# Tuning a minibinder for an RNA 2',3'-cyclic phosphodiesterase

The target is the RNA 2',3'-cyclic phosphodiesterase from Desulfovibrionaceae.

Target sequence: MPRLFIGIGLPGAYRQSLNPLIKSLSGLTDASVNWSRPDAWHLTLKFLGETDEARIPAVKAALTAVDFTAFTLRAGGAGAFPDARRPKVLWLGLAEGGDQAATLARSIEDALAAVGIPREKKPFRPHLTLGRVRKPAPGDWTPVLDSAAAHKWPSFTVSLFTFWQSALAPEGAIHTPLAEFVAK

Starting binder: DEELEDELYELFEENEVAYEMFYEFFERGADEEDLEDFLMRVFRRSKLDEEQVEIFRKVMIEYAEEAENQ

Backbone model:
């Protein structure tokens, strides 16, 4: 069954800065981390997970009805899930556009609920995943998170969102766009 | 628990679906209330046996309990 999600791709300026940032962060920890790759980097708006391929046409049709106005995003802040003491996911937050991203995520969720996709039980928490911690190492994650939070990101305009299929390959996840939906 | 994390790591080396489902749980902001439904999906989708799903459960409970206590 394909793994599906809906999200926002990141501009070239973000993708070009990612690997230098990761190199700096990886030098601050002995932990084993699967760091994000530029080609797969995105902001998730709705997770579908493993989804019956037969549902894809209905999902695409529902997403066509989602109406949104282009808005500005900018990354800022850093944190971890479930928390910084024993992180499994390291992330950047949003300094701009979080409310608009949340509104868009809600509209997507409403449209998908009408075609049988369950709603999330927890509030939308916009984030850009930097890395997934595989094996923790002893130590304080504060230097990693402080360094990540110090990086300055440019603003960019969100003018479309994408329905993605994710597949695992030897080098990591490969995301293939199934459809794009432009702001009005 | 370091031994439990090592068992989990070895499981991920052989089961990419289990790897993705594990991190999806955290990225979705899911918590202990979602755990049983999630573990049933892991059991059905990842081809893990019951003992391997129990490794998942134990690790996820540890993270959920630490998050709530701190």
């Amino acid at each position: 069954m394909p793994r599906l999600f809906i999200g926002i791709g990141l501009p070239g300026a973000y993708r070009q800065s990612l690997n230098p940032l990761i190199k700096s962060l990886s030098g601050l920890t002995d932990a084993s981390v699967n760091w994000s790759r530029p080609d797969a980097w995105h902001l998730t708006l709705k997770f579908l997970g493993e989804t019956d391929e037969a549902r894809i046409p209905a999902v695409k049709a529902a997403l066509t009805a989602v109406d949104f106005t282009a808005f500005t995003l900018r990354a800022g802040g850093a944190g971890a899930f479930p928390d910084a003491r024993r992180p499994k996911v390291l992330w950047l937050g949003l300094a701009e556009g979080g409310d608009q991203a949340a509104t868009l995520a809600r509209s997507i969720e409403d449209a998908l609920a009408a075609v049988g996709i369950p709603r999330e039980k927890k509030p939308f928490r916009p984030h850009l995943t930097l890395g997934r911690v595989r094996k923790p190492a002893p130590g304080d994650w504060t230097p990693v998170l402080d360094s990540a939070a110090a990086h300055k990101w440019p603003s960019f305009t969100v003018s479309l969102f994408t329905f993605w299929q994710s597949a695992l390959a030897p080098e990591g996840a490969i995301h293939t766009p199934l459809a794009e939906f432009v702001a009005k | 628990d370091e031994e439990l994390e090592d068992e989990l790591y070895e499981l991920f080396e052989e089961n990419e679906v289990a790897y993705e489902m594990f991190y999806e749980f955290f990225e979705r902001g899911a918590d202990e209330e979602d755990l049983e439904d999630f573990l049933m999906r892991v059991f059905r989708r990842s081809k893990l046996d019951e003992e391997q799903v129990e490794i998942f459960r134990k690790v996820m409970i540890e993270y959920a309990e630490e998050a709530e206590n701190q």

Every structure and binding outcome here is a computed prediction, with no experimental measurement behind it.

## The binder's ends and first helix

If D to W at position 1 and Q to W at position 70 go into the binder, is the modelled complex more or less stable? Less stable, so the starting design remains the parent, the best design so far. At the binder's tips, D1 only grazes the target's R86, while Q70 hydrogen-bonds to its R85. With tryptophans there, the binder cannot be placed reliably. Trading small polar groups for bulky rings may suit these arginines poorly.

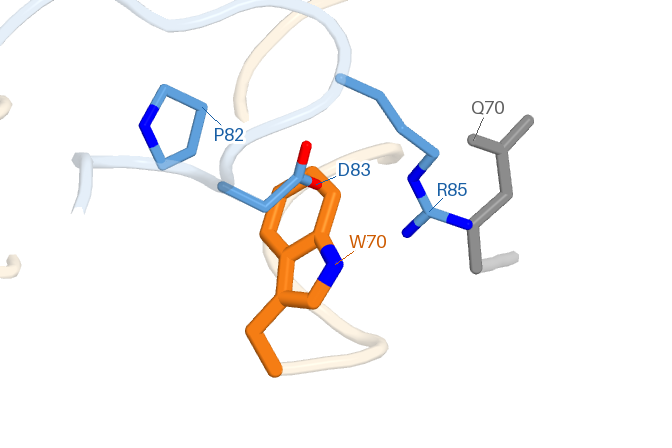
Q to W at position 70, laid onto the parent's pose near target P82, D83 and R85, with the old side chain gray, the new one orange and target residues blue. The close-ups each come from a single predicted structure, whose polar contacts are dashed; only those that persist from model to model count as bonds in the text.

Is a design with Y to E at position 9, Y to N at 23 and R to F at 28 preferred over the parent? No, the parent is predicted to bind better. In the parent, Y9 on helix 1 rests against the target's R134 and K135. On helix 2, Y23 hydrogen-bonds to the backbone of target V133, and R28 pairs with target E120. The new design has no dependable pose, leaving the cause open.

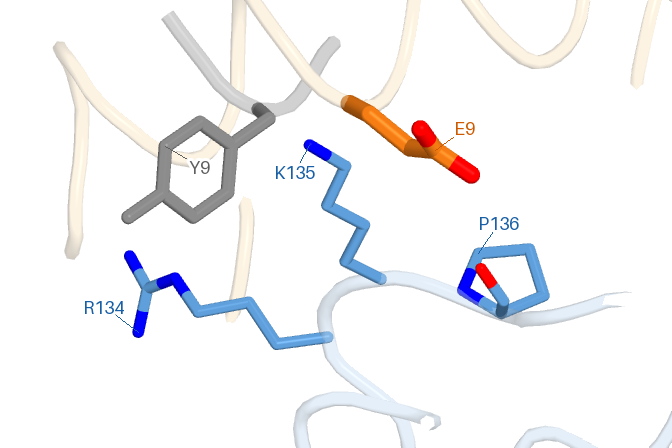
Y to E at position 9, with target R134, K135 and P136.

Does Y to E at position 9, on its own, compromise binding? It doesn't; it greatly strengthens predicted binding, and this design becomes the parent. The glutamate gives up tyrosine's contact with target K135 but stays against R134 and forms a salt bridge with it. Matching the arginine's charge seems worth more than offering it a ring. The previous loss therefore probably involves position 23, position 28 or both.

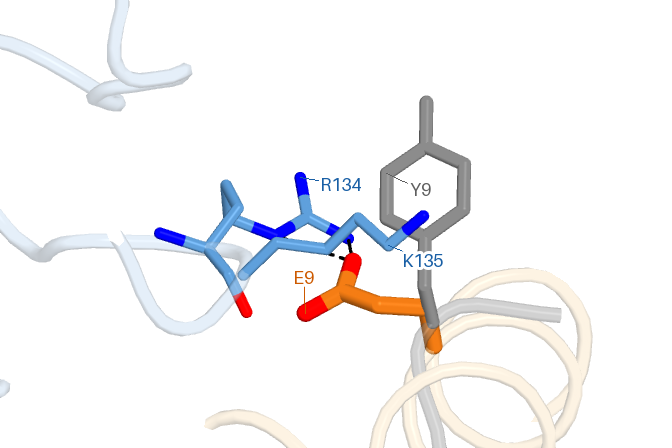
Y to E at position 9, beside target R134 and K135.

## Helix 2 and its neighbours

If M to H is made at position 21, does binding suffer? Yes, it is predicted to suffer. The binder's M21 only brushes target R3, whereas histidine hydrogen-bonds to target E50. Elsewhere, binder E13 loses its salt bridge to R134 and binder V17 leaves E50. The new bond may not repay those losses, a reminder that an extra contact is no guarantee.

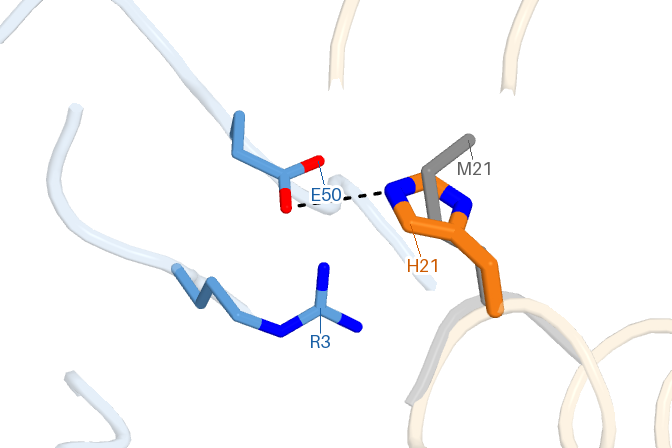
M to H at position 21, with target R3 and E50.

What do Y to H at position 19, E to D at 20 and D to E at 34 do to affinity? They lower predicted affinity sharply. The binder's Y19 hydrogen-bonds to target N34 and leans on R134, but the shorter histidine holds neither. D20 keeps the salt bridge to target R132, and E34 on helix 3 settles against target K121. Losing the tyrosine's reach is a plausible cause, though it is not tested alone.

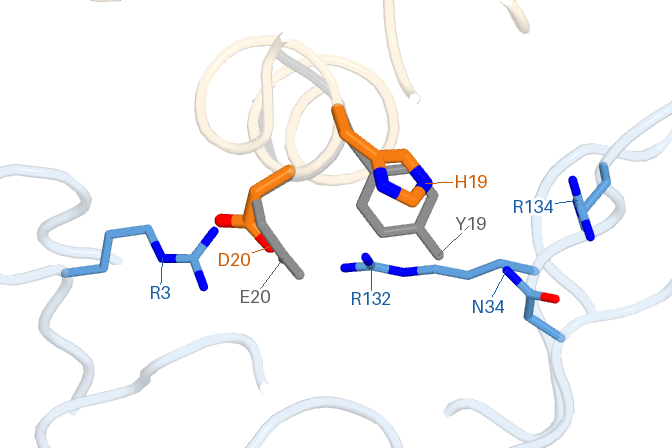
E to D at position 20 and Y to H at 19, with target R3, N34, R132 and R134.

With E to A at position 20 and E to Q at 24, is the modelled complex more or less stable? Far less stable. These glutamates sit a turn apart on helix 2, forming salt bridges with the target's R132 and R3 respectively. Neither replacement is charged, and no reliable binding arrangement emerges. The arginines probably need acidic partners here.

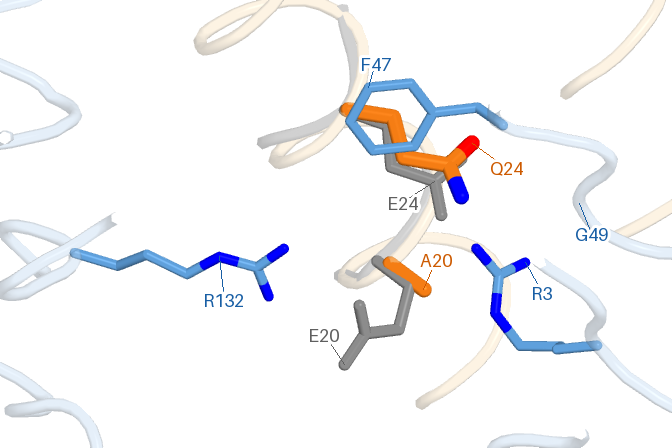
E to Q at position 24 and E to A at 20, laid onto the parent's pose near target R3, F47, G49 and R132.

Is a design with E to Q at position 5, E to D at 9 and E to M at 27 favored over the parent? No, the parent is expected to bind far better. The binder shifts on the target. Q5 has a hydrogen bond to target K88 where E5 has a salt bridge, and D9 abandons R134 for R86 and K88. M27 touches target F81, V89 and H127 but loses glutamate's bonds to T129 and R132. Together, the mutations seem to disturb the charge pairs that align helices 1 and 2.

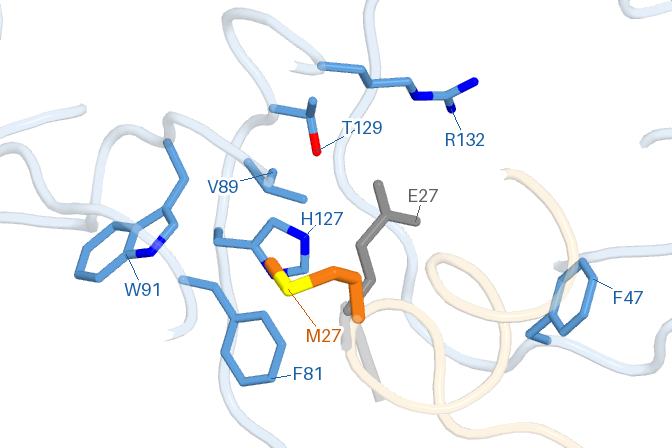
E to M at position 27, among target F47, F81, V89, H127, T129 and R132.

## Helices 3 and 4

Do R to F at position 45, K to G at 47 and E to D at 62 compromise binding? They don't; they strengthen predicted binding, and all three pass into the new parent. On helix 3, R45 lies against target E50, and phenylalanine keeps that contact while reaching target M1. Binder position 47 is in a loop with no lasting target contact before or after, and D62 on helix 4 preserves the salt bridge to target R86. A ring beside methionine may help, but the credit belongs to the set.

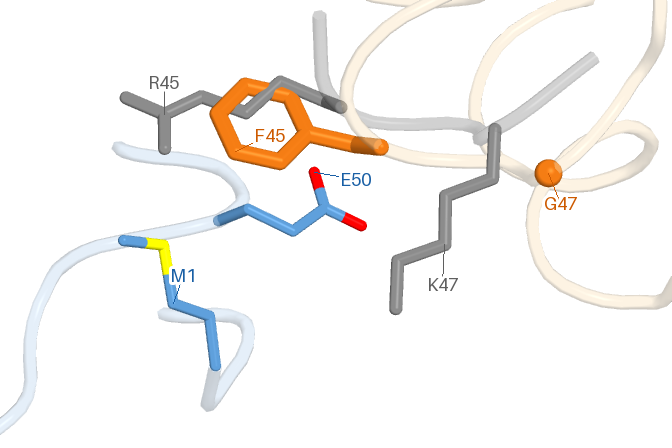
R to F at position 45 and K to G at 47, with target M1 and E50.

## The central strands and the rim

If E to R at position 5, Y to E at 23 and E to M at 24 are made, does binding suffer? Yes, badly, according to the prediction. In the parent, E5 pairs with target R86 and K88, Y23 lies across K88, R132 and V133, and E24 pairs with R3. The new design finds no trustworthy pose. Arginine among positive charges, a missing ring and a neutralized acid could each contribute.

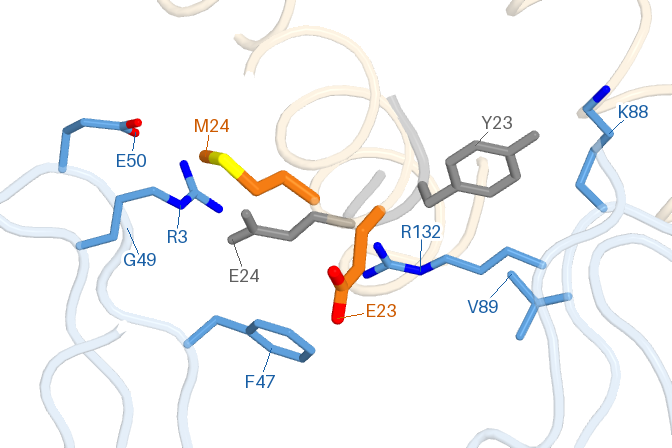
Y to E at position 23 and E to M at 24, laid onto the parent's pose near target R3, F47, K88, V89 and R132.

How does affinity respond to Y to Q at position 23, E to Q at 27 and R to H at 28? Predicted affinity falls steeply, and the binder's placement becomes uncertain. Glutamine lacks the broad ring of Y23 and the charge that E27 offers target R132. Histidine, shorter and mostly neutral, is an unlikely substitute for R28 against target E120 and F47. This stretch of helix 2 seems to need more than polarity alone.

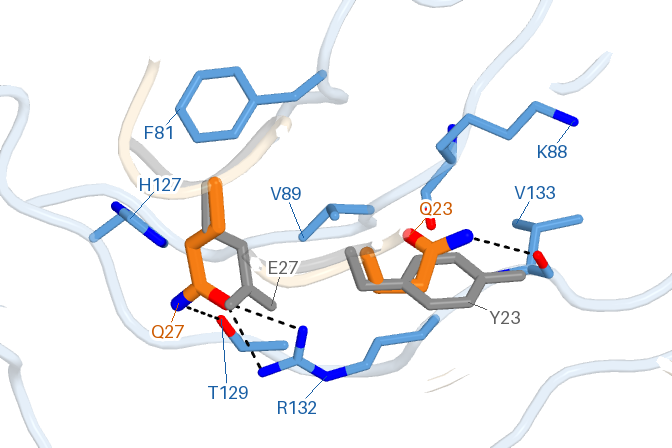
E to Q at position 27 and Y to Q at 23, with target K88, V89, T129, R132 and V133.

Do D to Q at position 6, M to N at 21 and R to I at 28 make the modelled complex more or less stable? Much less stable. Q6 loses aspartate's salt bridge to target K135. I28 still touches target E120 but cannot pair with its charge, and it leaves F47. N21 gains hydrogen bonds to target R3 and E50, which apparently cannot offset the missing salt bridges.

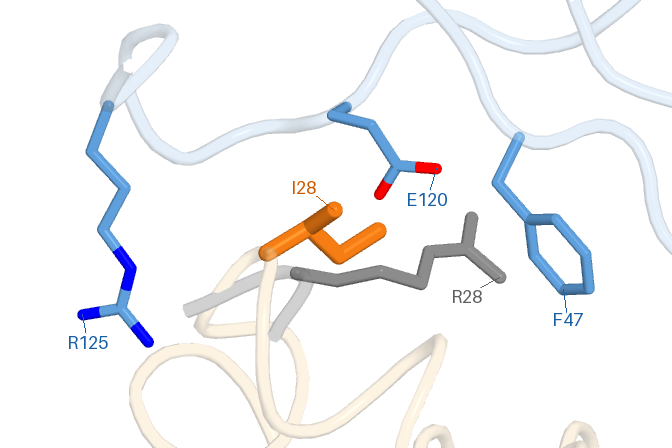
R to I at position 28, with target F47, E120 and R125.

Is a design with Y to R at position 23 and D to Q at 62 preferred for engaging the target? No, the parent is predicted to bind much better. Arginine would put a positive charge where Y23 nestles between target K88 and R132, and Q62 cannot keep the salt bridge to target R86. No convincing pose results. That echoes the other replacements of Y23, although each comes with further mutations.

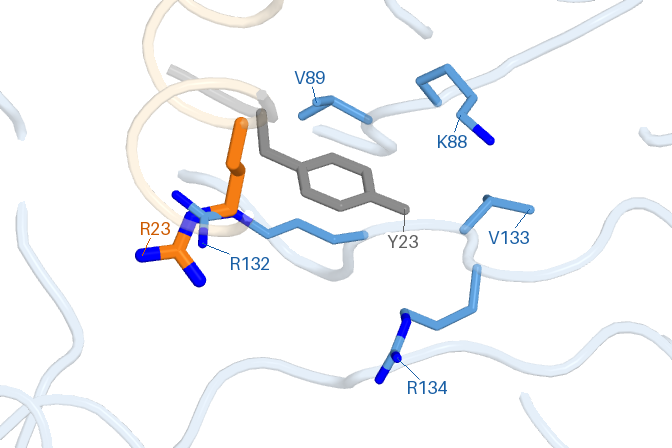
Y to R at position 23, laid onto the parent's pose near target K88, V89, R132, V133 and R134.

Does F to G at position 12 compromise binding? Yes, predicted binding is compromised. In the parent, F12 on helix 1 rests against target R134. Glycine loses that contact, and binder E9 no longer sits as snugly against the same arginine. The ring probably helps hold R134, and glycine's flexibility may also loosen the helix.

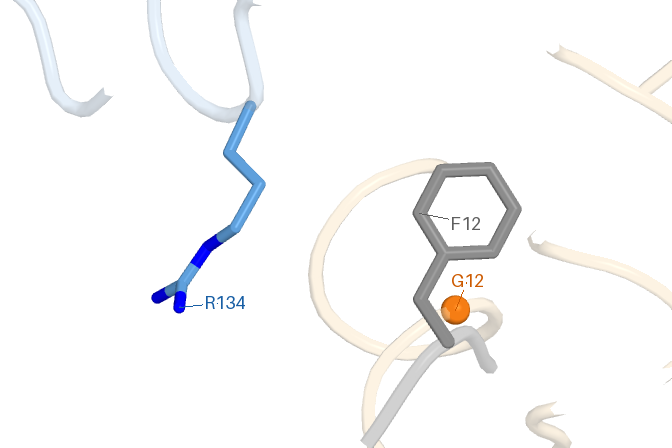
F to G at position 12, beside target R134.

If E to I is made at position 20, does binding suffer? Yes, it is expected to weaken. Isoleucine keeps glutamate's contact with target L168 but loses the salt bridge to R132. With only one mutation and no other contacts changing, this is good evidence that the charge matters, even beside a hydrophobic leucine.

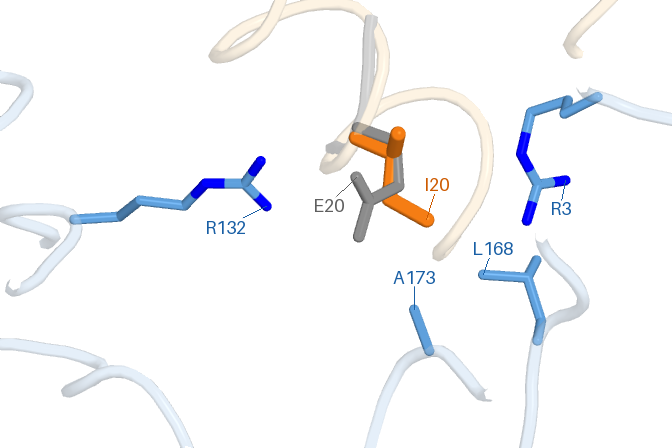
E to I at position 20, with target R3, R132, L168 and A173.

What do E to D at position 16, E to D at 24 and F to M at 26 do to affinity? They lower it in the prediction. Shortening binder residue 16 nearly removes its contact with target L168. D24 keeps target R3 and F47 and adds a salt bridge to R132, while M26 meets target P82 and K88 just as phenylalanine does. Binder Y23 also sits less closely against V133. Subtler fit may matter, since the contacts explain the loss only partly.

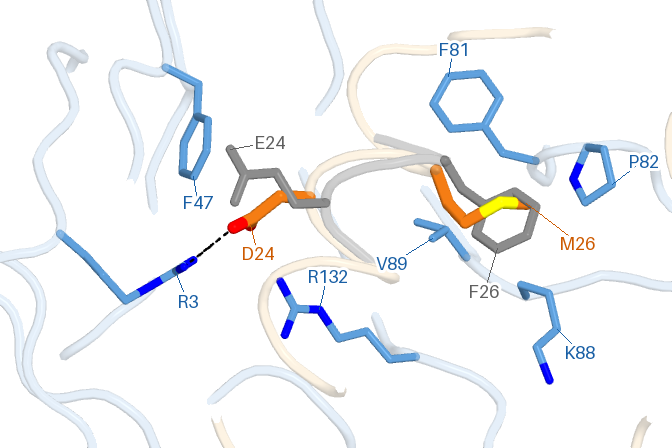
F to M at position 26 and E to D at 24, with target R3, F47, P82, K88 and R132.

## The flanks and the binder's body

With V to L at position 17, D to V at 34 and E to D at 66, is the modelled complex more or less stable? More stable, and this design becomes the parent. L17 keeps valine's contact with target L168 and extends to R3. V34 lies against target K121 and K122, which aspartate only skims, perhaps using the lysines' hydrocarbon stems. On helix 4, D66 keeps the salt bridge to target R86 and adds R85, despite nearing the like-charged D83. Any of the three could contribute.

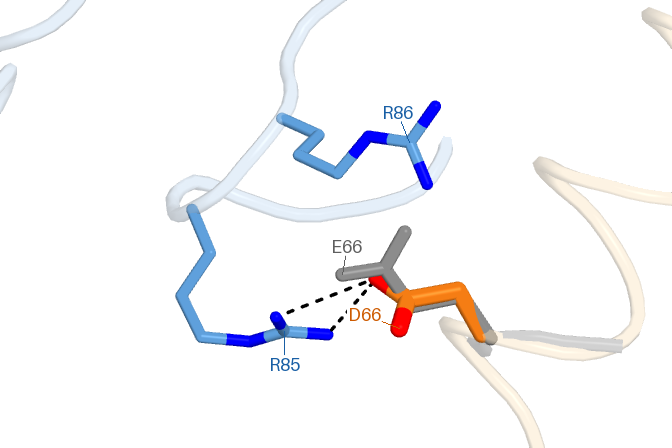
E to D at position 66, with target R85 and R86.

Is a design with F to H at position 38 and A to I at 64 preferred over the parent? Yes, it is predicted to bind better, and both mutations carry forward. These positions, on helices 3 and 4, have no persistent contact with the target before or after. The contacts do not explain the gain, which might come from how the binder's own helices fit together.

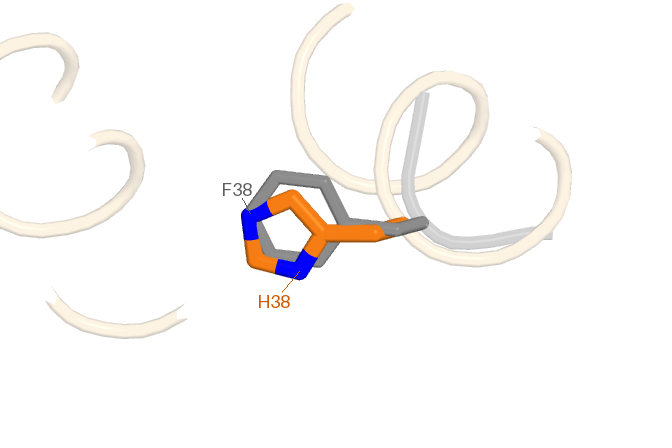
F to H at position 38, with no target residue close enough to draw.

Do L to I at position 17, E to K at 20 and D to N at 62 compromise binding? Yes, predicted binding is severely compromised, and the pose is left unresolved. K20 would face target R132 with a like charge, while N62 removes the acid that pairs with target R86. Isoleucine also reshapes the side chain touching target R3 and L168. The charge reversal is a likely factor, since merely removing that charge already costs predicted affinity.

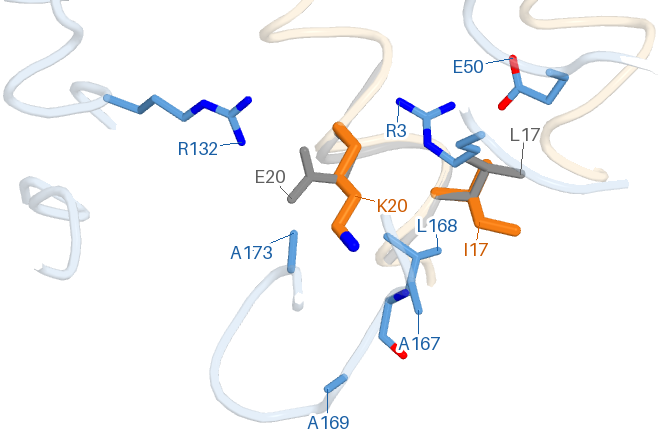
E to K at position 20 and L to I at 17, laid onto the parent's pose near target R3, E50, R132 and L168.

## What this target wants

The best design is the one that adds H38 and I64, and it also inherits E9, L17, V34, F45, G47, D62 and D66. It is predicted to bind far better than the start, with a confidently modelled interface.

Final binder: DEELEDELEELFEENELAYEMFYEFFERGADEEVLEDHLMRVFRFSGLDEEQVEIFRKVMIDYIEDAENQ

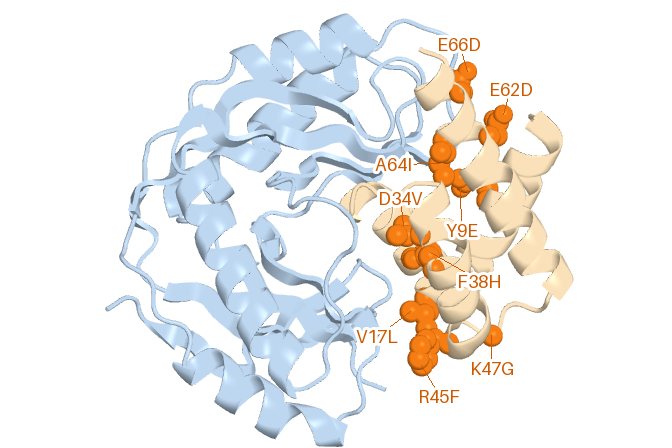
The final complex, with the target pale blue, the binder pale orange and side chains that differ from the start as orange spheres.

The predictions favor acids placed against the target's arginines and lysines. The clearest cases, each tested alone, are binder E9 against target R134 and E20 against R132. Designs with several mutations also support keeping E5 for K88, D6 for K135, E24 for R3, E27 for R132, and acids at 62 and 66 for the loop bearing R85 and R86. Binder R28 supplies the opposite charge, for target E120.

Among those charges, the predictions favor aromatic rings: binder F12 against target R134, Y19 reaching N34, and Y23 lying between K88 and R132 while bonding to the backbone of V133. On the flanks, nonpolar L17, V34 and F45 appear in improved designs, though none is tested alone.

The predictions disfavor neutralizing or reversing the paired charges, replacing the central tyrosines, and putting tryptophans at both ends. Polar swaps at binder position 21 add hydrogen bonds, yet the designs carrying them have lower predicted affinity, so a new contact has to be weighed against what is lost around it.